# Side-chain swaps in a minibinder against bacterial ferritin

Target, bacterial ferritin: MNANVSLLLNEQINKEFYSAYLYLDFANYYAAVGLDGFENWYRVQAQEERDHAMLFCQYLQNNGEGVTFEAIAKPEWERGDHMAPLKRALEHEMLVTASINAIYAAAYESGTSAPCRCWTGSSRNRVRRRRTPLTSLPRWICSAVTARGCIC

Starting binder, 67 residues: DVWRAAGVDEEGMSLEEIVEKLIRYLERKLEEERGELSPEEEAQLIRKLRRARAAFFEIREQAARAQ

Predicted complex (target, then binder):
């Protein structure tokens, strides 16, 4: 695996754990203000982000790459009303999407001769996207971050 | 971000508006994109809609009674 791609994937592990930590902080806020439905929603979201971090770990290990865990930053966001966590989540998801796109761009520059592509299931539900023709990165990375897949 | 996709983007939205927009969006996406979603994508949306309905049941019930 290209060293820059391996580094970016390792950094992504940390970002996914940060997302889990941030969403737990949202759940904690909603618990404190008595909005149990929103608390539960973000506790589930936090678990999903942790699962994404574990998928990145597994991917690196399956490719014979080392995994390094770094310090997870404190979640920082401006409290306000019940909309504040949703606004912060939007901002955060834009950053995570950008980091995933940077990984795909790095993989493309180091990969084979073909450009990076994402295959969406939206064109047909039975379409078999058995192959990702043009990148070494698995398609679940795109699905984890975007509704429609990767950007190339 | 499912909340933005649902149109939860105005400041000062009530809890009822937020929850209803999310659930309405998930219902519409599942119905309108039927046949275009992979089985995995469809299963994820169904699961998310079930979670939203369960999580926000009381908010929606209160809104219905206020009518």
């Amino acid at each position: 695996m290209n060293a820059n791609v391996s580094l970016l994937l390792n950094e992504q592990i940390n970002k996914e754990f940060y997302s889990a930590y941030l969403y737990l902080d949202f759940a904690n806020y909603y618990a404190a203000v008595g909005l149990d439905g929103f608390e539960n929603w973000y506790r589930v979201q936090a678990q999903e982000e942790r699962d994404h971090a574990m998928l990145f770990c597994q991917y690196l290990q399956n490719n014979g790459e080392g995994v390094t865990f770094e310090a997870i930053a404190k979640p920082e966001w401006e409290r306000g009303d019940h909309m504040a966590p949703l606004k912060r989540a939007l901002e955060h998801e834009m950053l995570v999407t950008a980091s995933i796109n940077a990984i795909y761009a790095a993989a493309y520059e180091s990969g084979t001769s073909a450009p990076c592509r994402c295959w969406t299931g939206s064109s047909r539900n039975r379409v078999r996207r058995r192959r990702t023709p043009l990148t070494s990165l698995p398609r679940w990375i795109c699905s984890a971050v975007t509704a429609r897949g990767c950007i190339c | 971000d499912v909340w933005r996709a649902a149109g939860v983007d105005e400041e000062g939205m009530s809890l009822e508006e937020i929850v209803e927009k999310l659930i309405r969006y998930l219902e519409r996406k599942l119905e309108e994109e039927r046949g275009e979603l992979s089985p995995e994508e469809e299963a994820q949306l169904i699961r998310k809609l079930r979670r939203a309905r369960a999580a926000f049941f009381e908010i929606r019930e209160q809104a219905a009674r206020a009518q």

The site is mostly helical. Ferritin's Gly37, Phe38 and Trp41 form a largely nonpolar surface with Met83, Leu86 and Leu90, and its charged Asp36, Lys87 and Glu93 lie nearby. All structures and outcomes here are a model's predictions, untested by experiment.

Each mutant is made from, and compared with, the incumbent: the best design so far, initially the starting binder. Only a swap predicted to stabilize the complex is carried forward.

## Tryptophan in place of Ala55

Binder Ala55, in helix 3, rests against target Gly37. What does tryptophan do here?

Prediction: It destabilizes the complex. The ring reaches target Gly37, Phe38 and Trp41, but the binder shifts, its Val19 leaving target Phe38 and its Glu41 meeting target Ser143. The rigid ring may be too bulky.

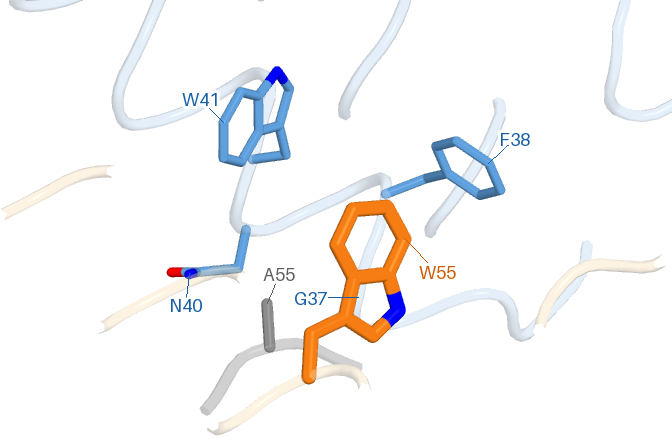
Tryptophan (orange) in place of Ala55 (gray), with target Gly37, Phe38, Asn40 and Trp41 (blue). These views use one predicted model apiece and draw its polar contacts as dashes; the description keeps to bonds found in a majority of the models.

## Serine in place of Glu11

Glu11, in a binder loop, forms a salt bridge with target Lys87. How does a small, neutral serine fare?

Prediction: The complex is greatly destabilized, and the binder has no reliable placement. Losing the charge pair is a plausible cause.

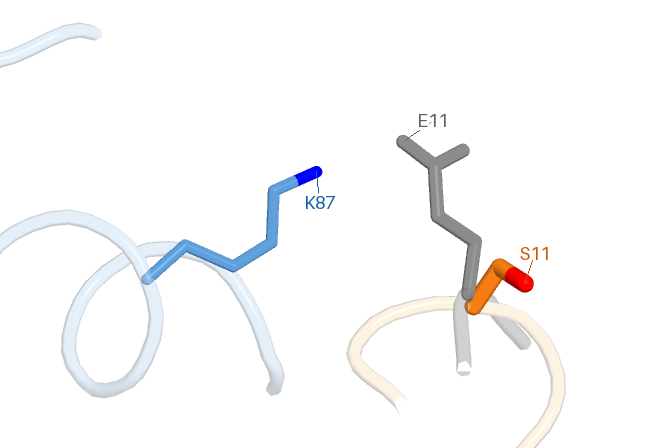
Serine in place of Glu11, overlaid on the incumbent's pose, with target Lys87.

## Methionine in place of Glu11

What if binder Glu11, the partner of target Lys87, becomes methionine, which is similar in length?

Prediction: This too strongly destabilizes the complex, leaving its arrangement uncertain. Short and long neutral side chains both fail, suggesting that the charge matters.

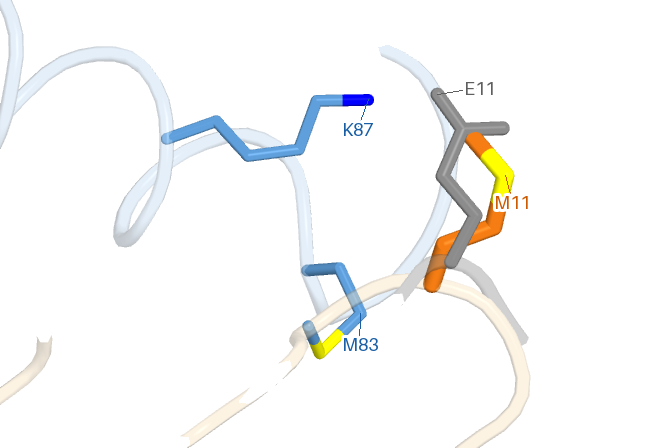
Methionine in place of Glu11, overlaid on the incumbent's pose, with target Met83 and Lys87.

## Proline in place of Asp1

Binder Asp1 sits just before helix 1, against target Glu93. What follows from a proline here?

Prediction: A large destabilization follows, with no dependable binding position. Aspartate can cap the start of a helix with a side-chain hydrogen bond, which may be what the mutant lacks.

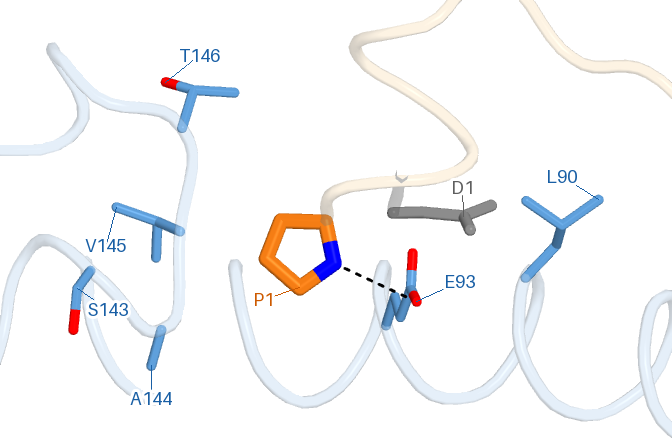
Proline in place of Asp1, with target residues including Leu90 and Glu93.

## Arginine in place of Phe56

From binder helix 3, Phe56 contacts target Gly37, Phe38 and Trp41. How does arginine compare?

Prediction: Arginine severely destabilizes the complex, and no clear docking emerges. A charged group is probably costly to bury against these aromatic rings.

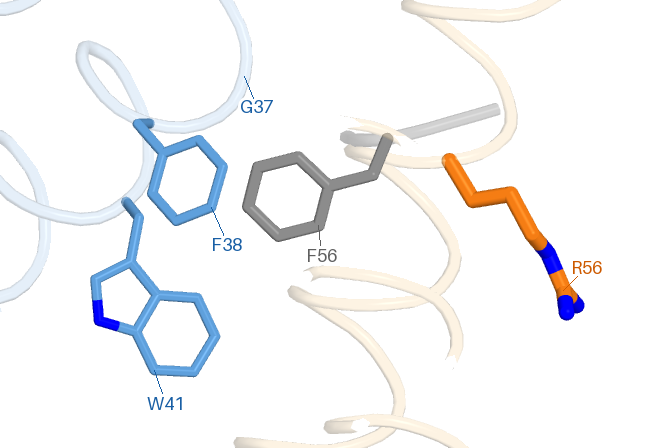
Arginine in place of Phe56, with target Gly37, Phe38 and Trp41.

## Isoleucine in place of Arg4

Arg4, in binder helix 1, lies against target Leu90. What happens with nonpolar isoleucine?

Prediction: The swap destabilizes the complex. Isoleucine still touches Leu90, and binder Val2 gains contact with target Trp41, but binder Arg51 loses its salt bridge to target Glu48. These mixed changes do not clearly explain the result.

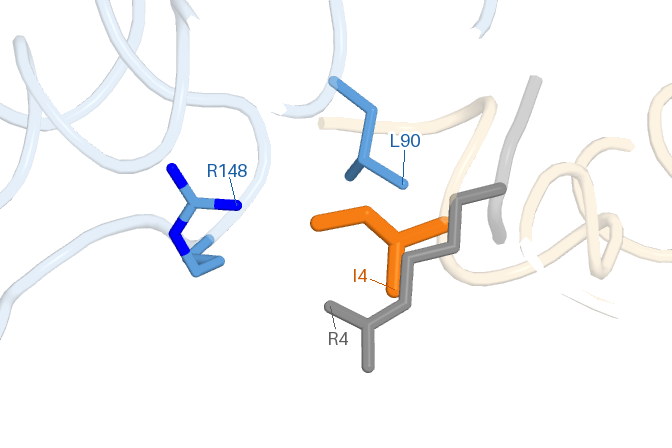
Isoleucine in place of Arg4, with target Leu90 and Arg148.

## Glutamate in place of Met13

Binder loop residue Met13 touches target Met83, and its backbone hydrogen-bonds to target His82. What is the effect of glutamate?

Prediction: The complex is destabilized. Glutamate makes no lasting target contact and the binder shifts, perhaps because a carboxylate is a poor partner for nonpolar Met83.

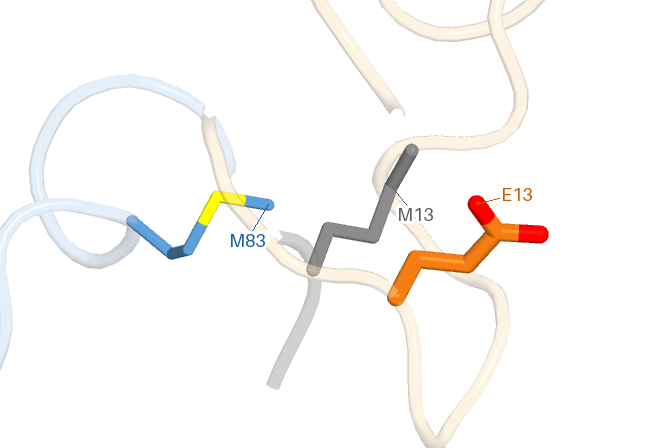
Glutamate in place of Met13, with target Met83.

## Tyrosine in place of Leu15

Leu15, in binder helix 2, nestles among target Leu35, Phe38 and His82. How does tyrosine fare there?

Prediction: It destabilizes the complex markedly, leaving the binder's position in doubt. The longer ring and its polar hydroxyl may not fit leucine's space.

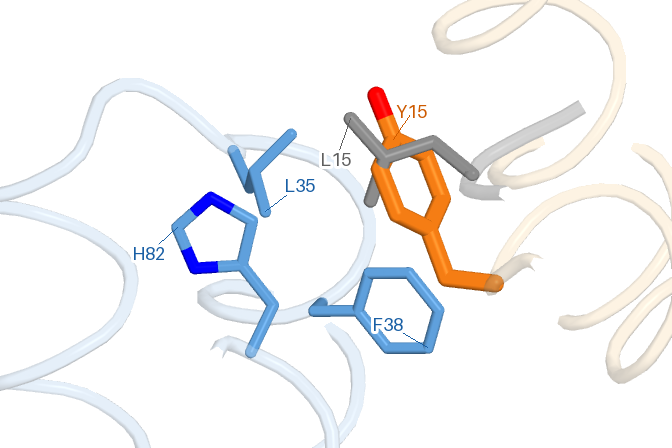
Tyrosine in place of Leu15, with target Leu35, Phe38 and His82.

## Isoleucine in place of Trp3

Trp3, in binder helix 1, contacts target Phe38, Trp41 and Leu86 and hydrogen-bonds to target Tyr42. What does isoleucine change?

Prediction: The mutant is greatly destabilized as a complex, with no trustworthy binding geometry. Isoleucine probably covers too little surface, and its side chain cannot form hydrogen bonds.

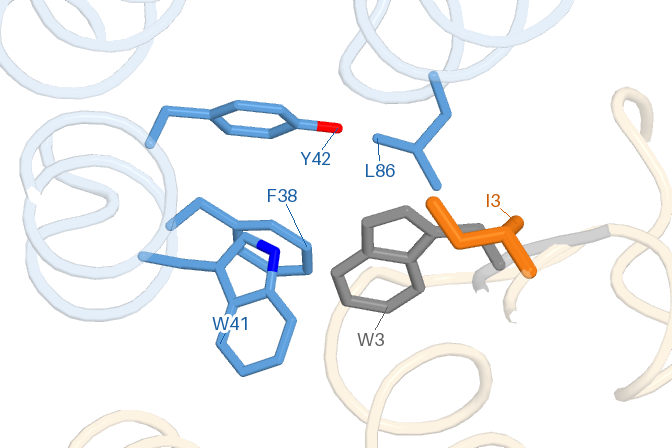
Isoleucine in place of Trp3, overlaid on the incumbent's pose, with target Phe38, Trp41, Tyr42 and Leu86.

## Valine in place of Ala52

Ala52, in binder helix 3, only grazes target Trp41. What comes of enlarging it to valine?

Prediction: Valine sharply destabilizes the complex, and the binder cannot be placed with confidence. The branched side chain might crowd Trp41 or the binder's own helices, though the contacts do not settle this.

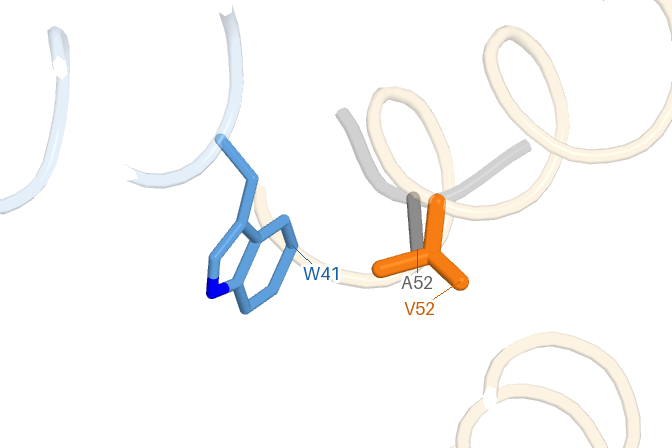
Valine in place of Ala52, overlaid on the incumbent's pose, with target Trp41.

## Lysine in place of Asp1

Binder Asp1 and its target neighbour Glu93 are both acidic. What if lysine reverses the charge on the binder's side?

Prediction: The complex is strongly destabilized and its structure uncertain. Opposite charges are evidently not enough, which fits a structural role for aspartate.

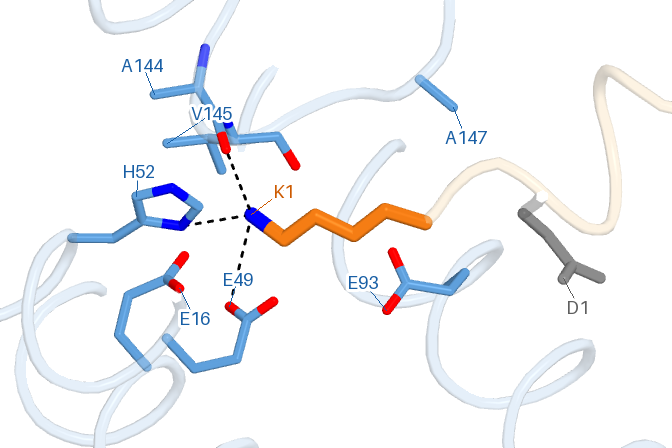
Lysine in place of Asp1, with target residues including Glu16, Glu49 and Glu93.

## Phenylalanine in place of Lys48

Lys48, in binder helix 3, leans on target Trp41. How does an aromatic ring compare?

Prediction: Phenylalanine destabilizes the complex by a wide margin, with no reliable docking. Lysine's flexible chain may lie along the tryptophan in a way a rigid ring cannot.

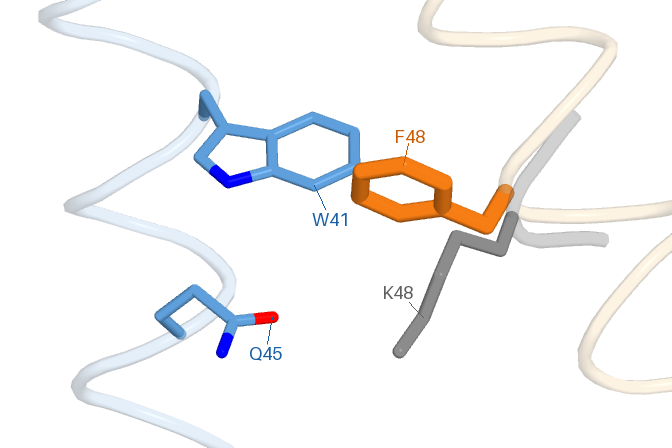
Phenylalanine in place of Lys48, overlaid on the incumbent's pose, with target Trp41 and Gln45.

## Tyrosine in place of Asp1

What happens when binder Asp1, beside target Glu93, becomes a large, neutral tyrosine?

Prediction: Again the destabilization is large and the binding position unresolved. Proline, lysine and tyrosine all cap helices less well than aspartate, a possible common cause that the contacts cannot confirm.

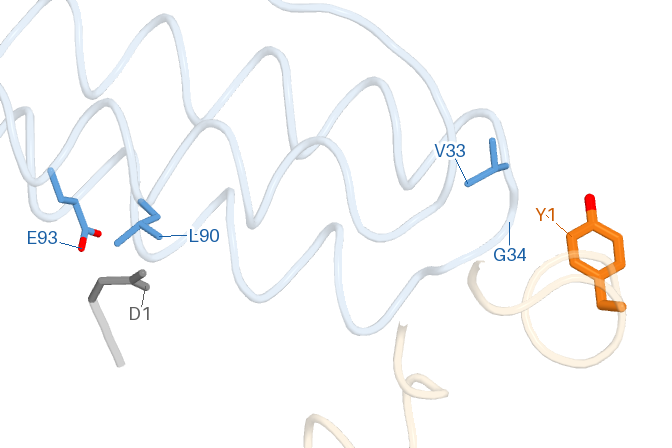
Tyrosine in place of Asp1, overlaid on the incumbent's pose, with target Val33, Gly34, Leu90 and Glu93.

## Methionine in place of Ala55

The methyl group of binder Ala55 meets only Gly37 on the target. What does a longer methionine do?

Prediction: It stabilizes the complex, and this mutant becomes the incumbent. Met55 spans target Gly37, Phe38 and Trp41, and binder Val2 also reaches Trp41. Binder Trp3 loses contact with target Phe38, and binder Arg51 loses its salt bridge to target Glu48.

Tryptophan at position 55 reaches the same target residues, so the difference probably lies in shape. Glycine, lacking a side chain, leaves room on the target's surface that a slender, flexible chain can fill without displacing the binder.

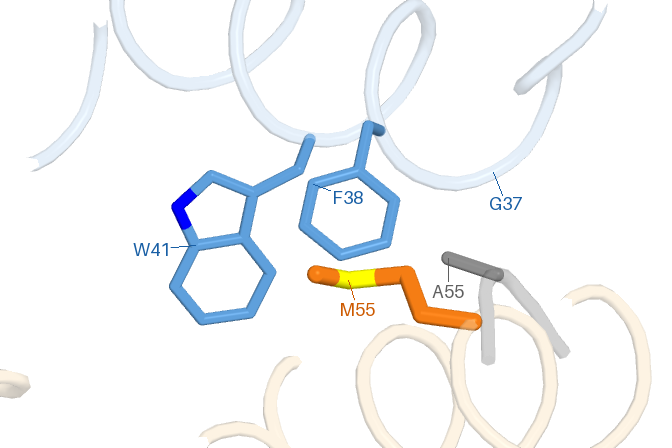
Methionine in place of Ala55, with the previous binder overlaid on the new pose beside target Gly37, Phe38 and Trp41.

## Asparagine in place of Glu58

In the new incumbent, Glu58 of helix 3 touches target Leu35 and Asp36, close to the latter's negative charge, and hydrogen-bonds to the backbone of target Asp36 and Gly37. How does a shorter, neutral asparagine fare?

Prediction: The complex is greatly destabilized. Asparagine merely brushes Gly37, although binder Trp3 regains target Phe38. The lost hydrogen bonds appear to outweigh any relief from charge repulsion.

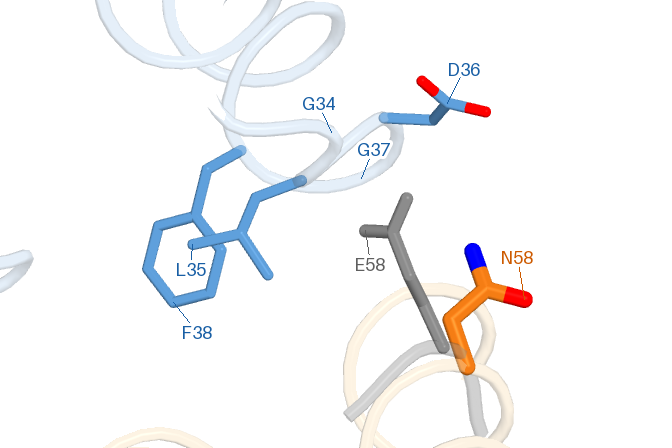
Asparagine in place of Glu58, with target Gly34 through Phe38.

## Alanine in place of Glu58

What if binder Glu58, with its hydrogen bonds to target Asp36 and Gly37, becomes helix-favoring alanine?

Prediction: Alanine also destabilizes the complex severely. It holds no persistent target contact, and the binder shifts. Binder Trp3, Met13 and Leu15 pick up target Phe38, His82 and Leu35 respectively, while binder Ile59 loses Phe38. Both swaps suggest that glutamate's reach to the target backbone anchors helix 3.

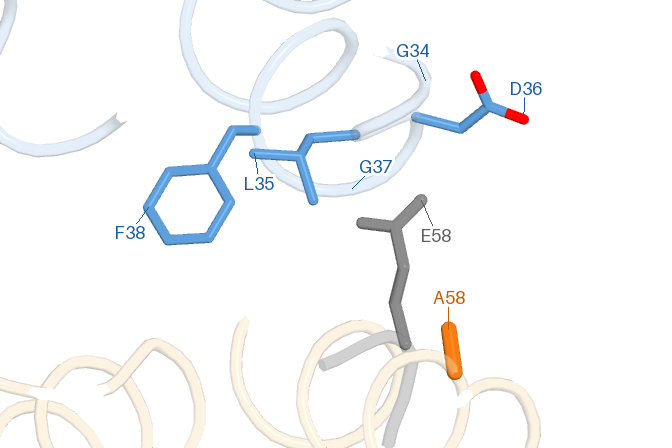
Alanine in place of Glu58, with target Gly34 through Phe38.

## Valine in place of Ala54

Ala54, in binder helix 3, has no consistent contact with the target. What does valine do here?

Prediction: The swap stabilizes the complex and is kept alongside Met55. Valine lightly touches target Gly37, while binder Gln62 loses a hydrogen bond to the backbone of target Gly34. Extra nonpolar cover may help, but so faint a contact does not fully explain the gain.

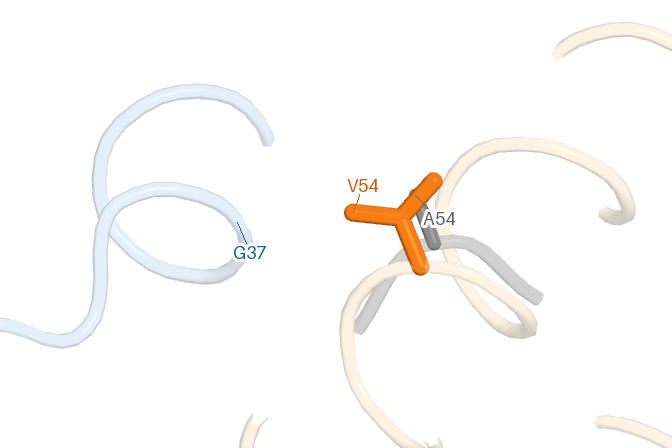
Valine in place of Ala54, with target Gly37.

## The final design

The best design overall carries valine in place of Ala54 and methionine in place of Ala55: DVWRAAGVDEEGMSLEEIVEKLIRYLERKLEEERGELSPEEEAQLIRKLRRARVMFFEIREQAARAQ

Together, these swaps are predicted to stabilize the complex greatly relative to the start, and the interface is modelled with confidence.

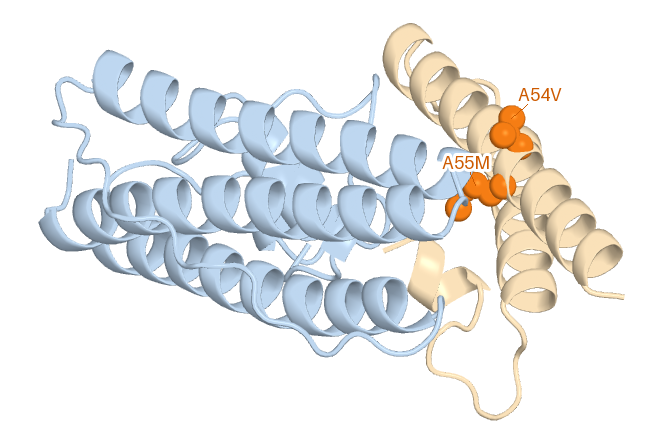
The final complex, with ferritin pale blue, the binder pale orange, and binder Val54 and Met55 as orange spheres.

## What this target wants from a binder

The predictions favor well-fitted nonpolar cover over target Gly37, Phe38 and Trp41. On the binder, that means flexible methionine at 55, valine at 54, leucine at 15 and aromatic residues at 3 and 56, supported by Val19, Leu22 and Ile59. Position 52 does better with alanine than valine.

They also favor particular polar residues on the binder: Glu58 to reach the backbone of target Asp36 and Gly37, Lys48 along target Trp41, Arg4 against target Leu90, and Asp1 ahead of helix 1. Binder Glu11 is worth keeping too, although its starting salt bridge is not among the final contacts.

The changes to avoid are bulky rings at binder positions 15, 48 and 55, and charges in place of Met13 or Phe56. Nearby like charges are not reason enough for a swap: binder Asp1 and Glu58 both sit beside acidic target residues, yet every replacement tried is predicted to destabilize the complex greatly.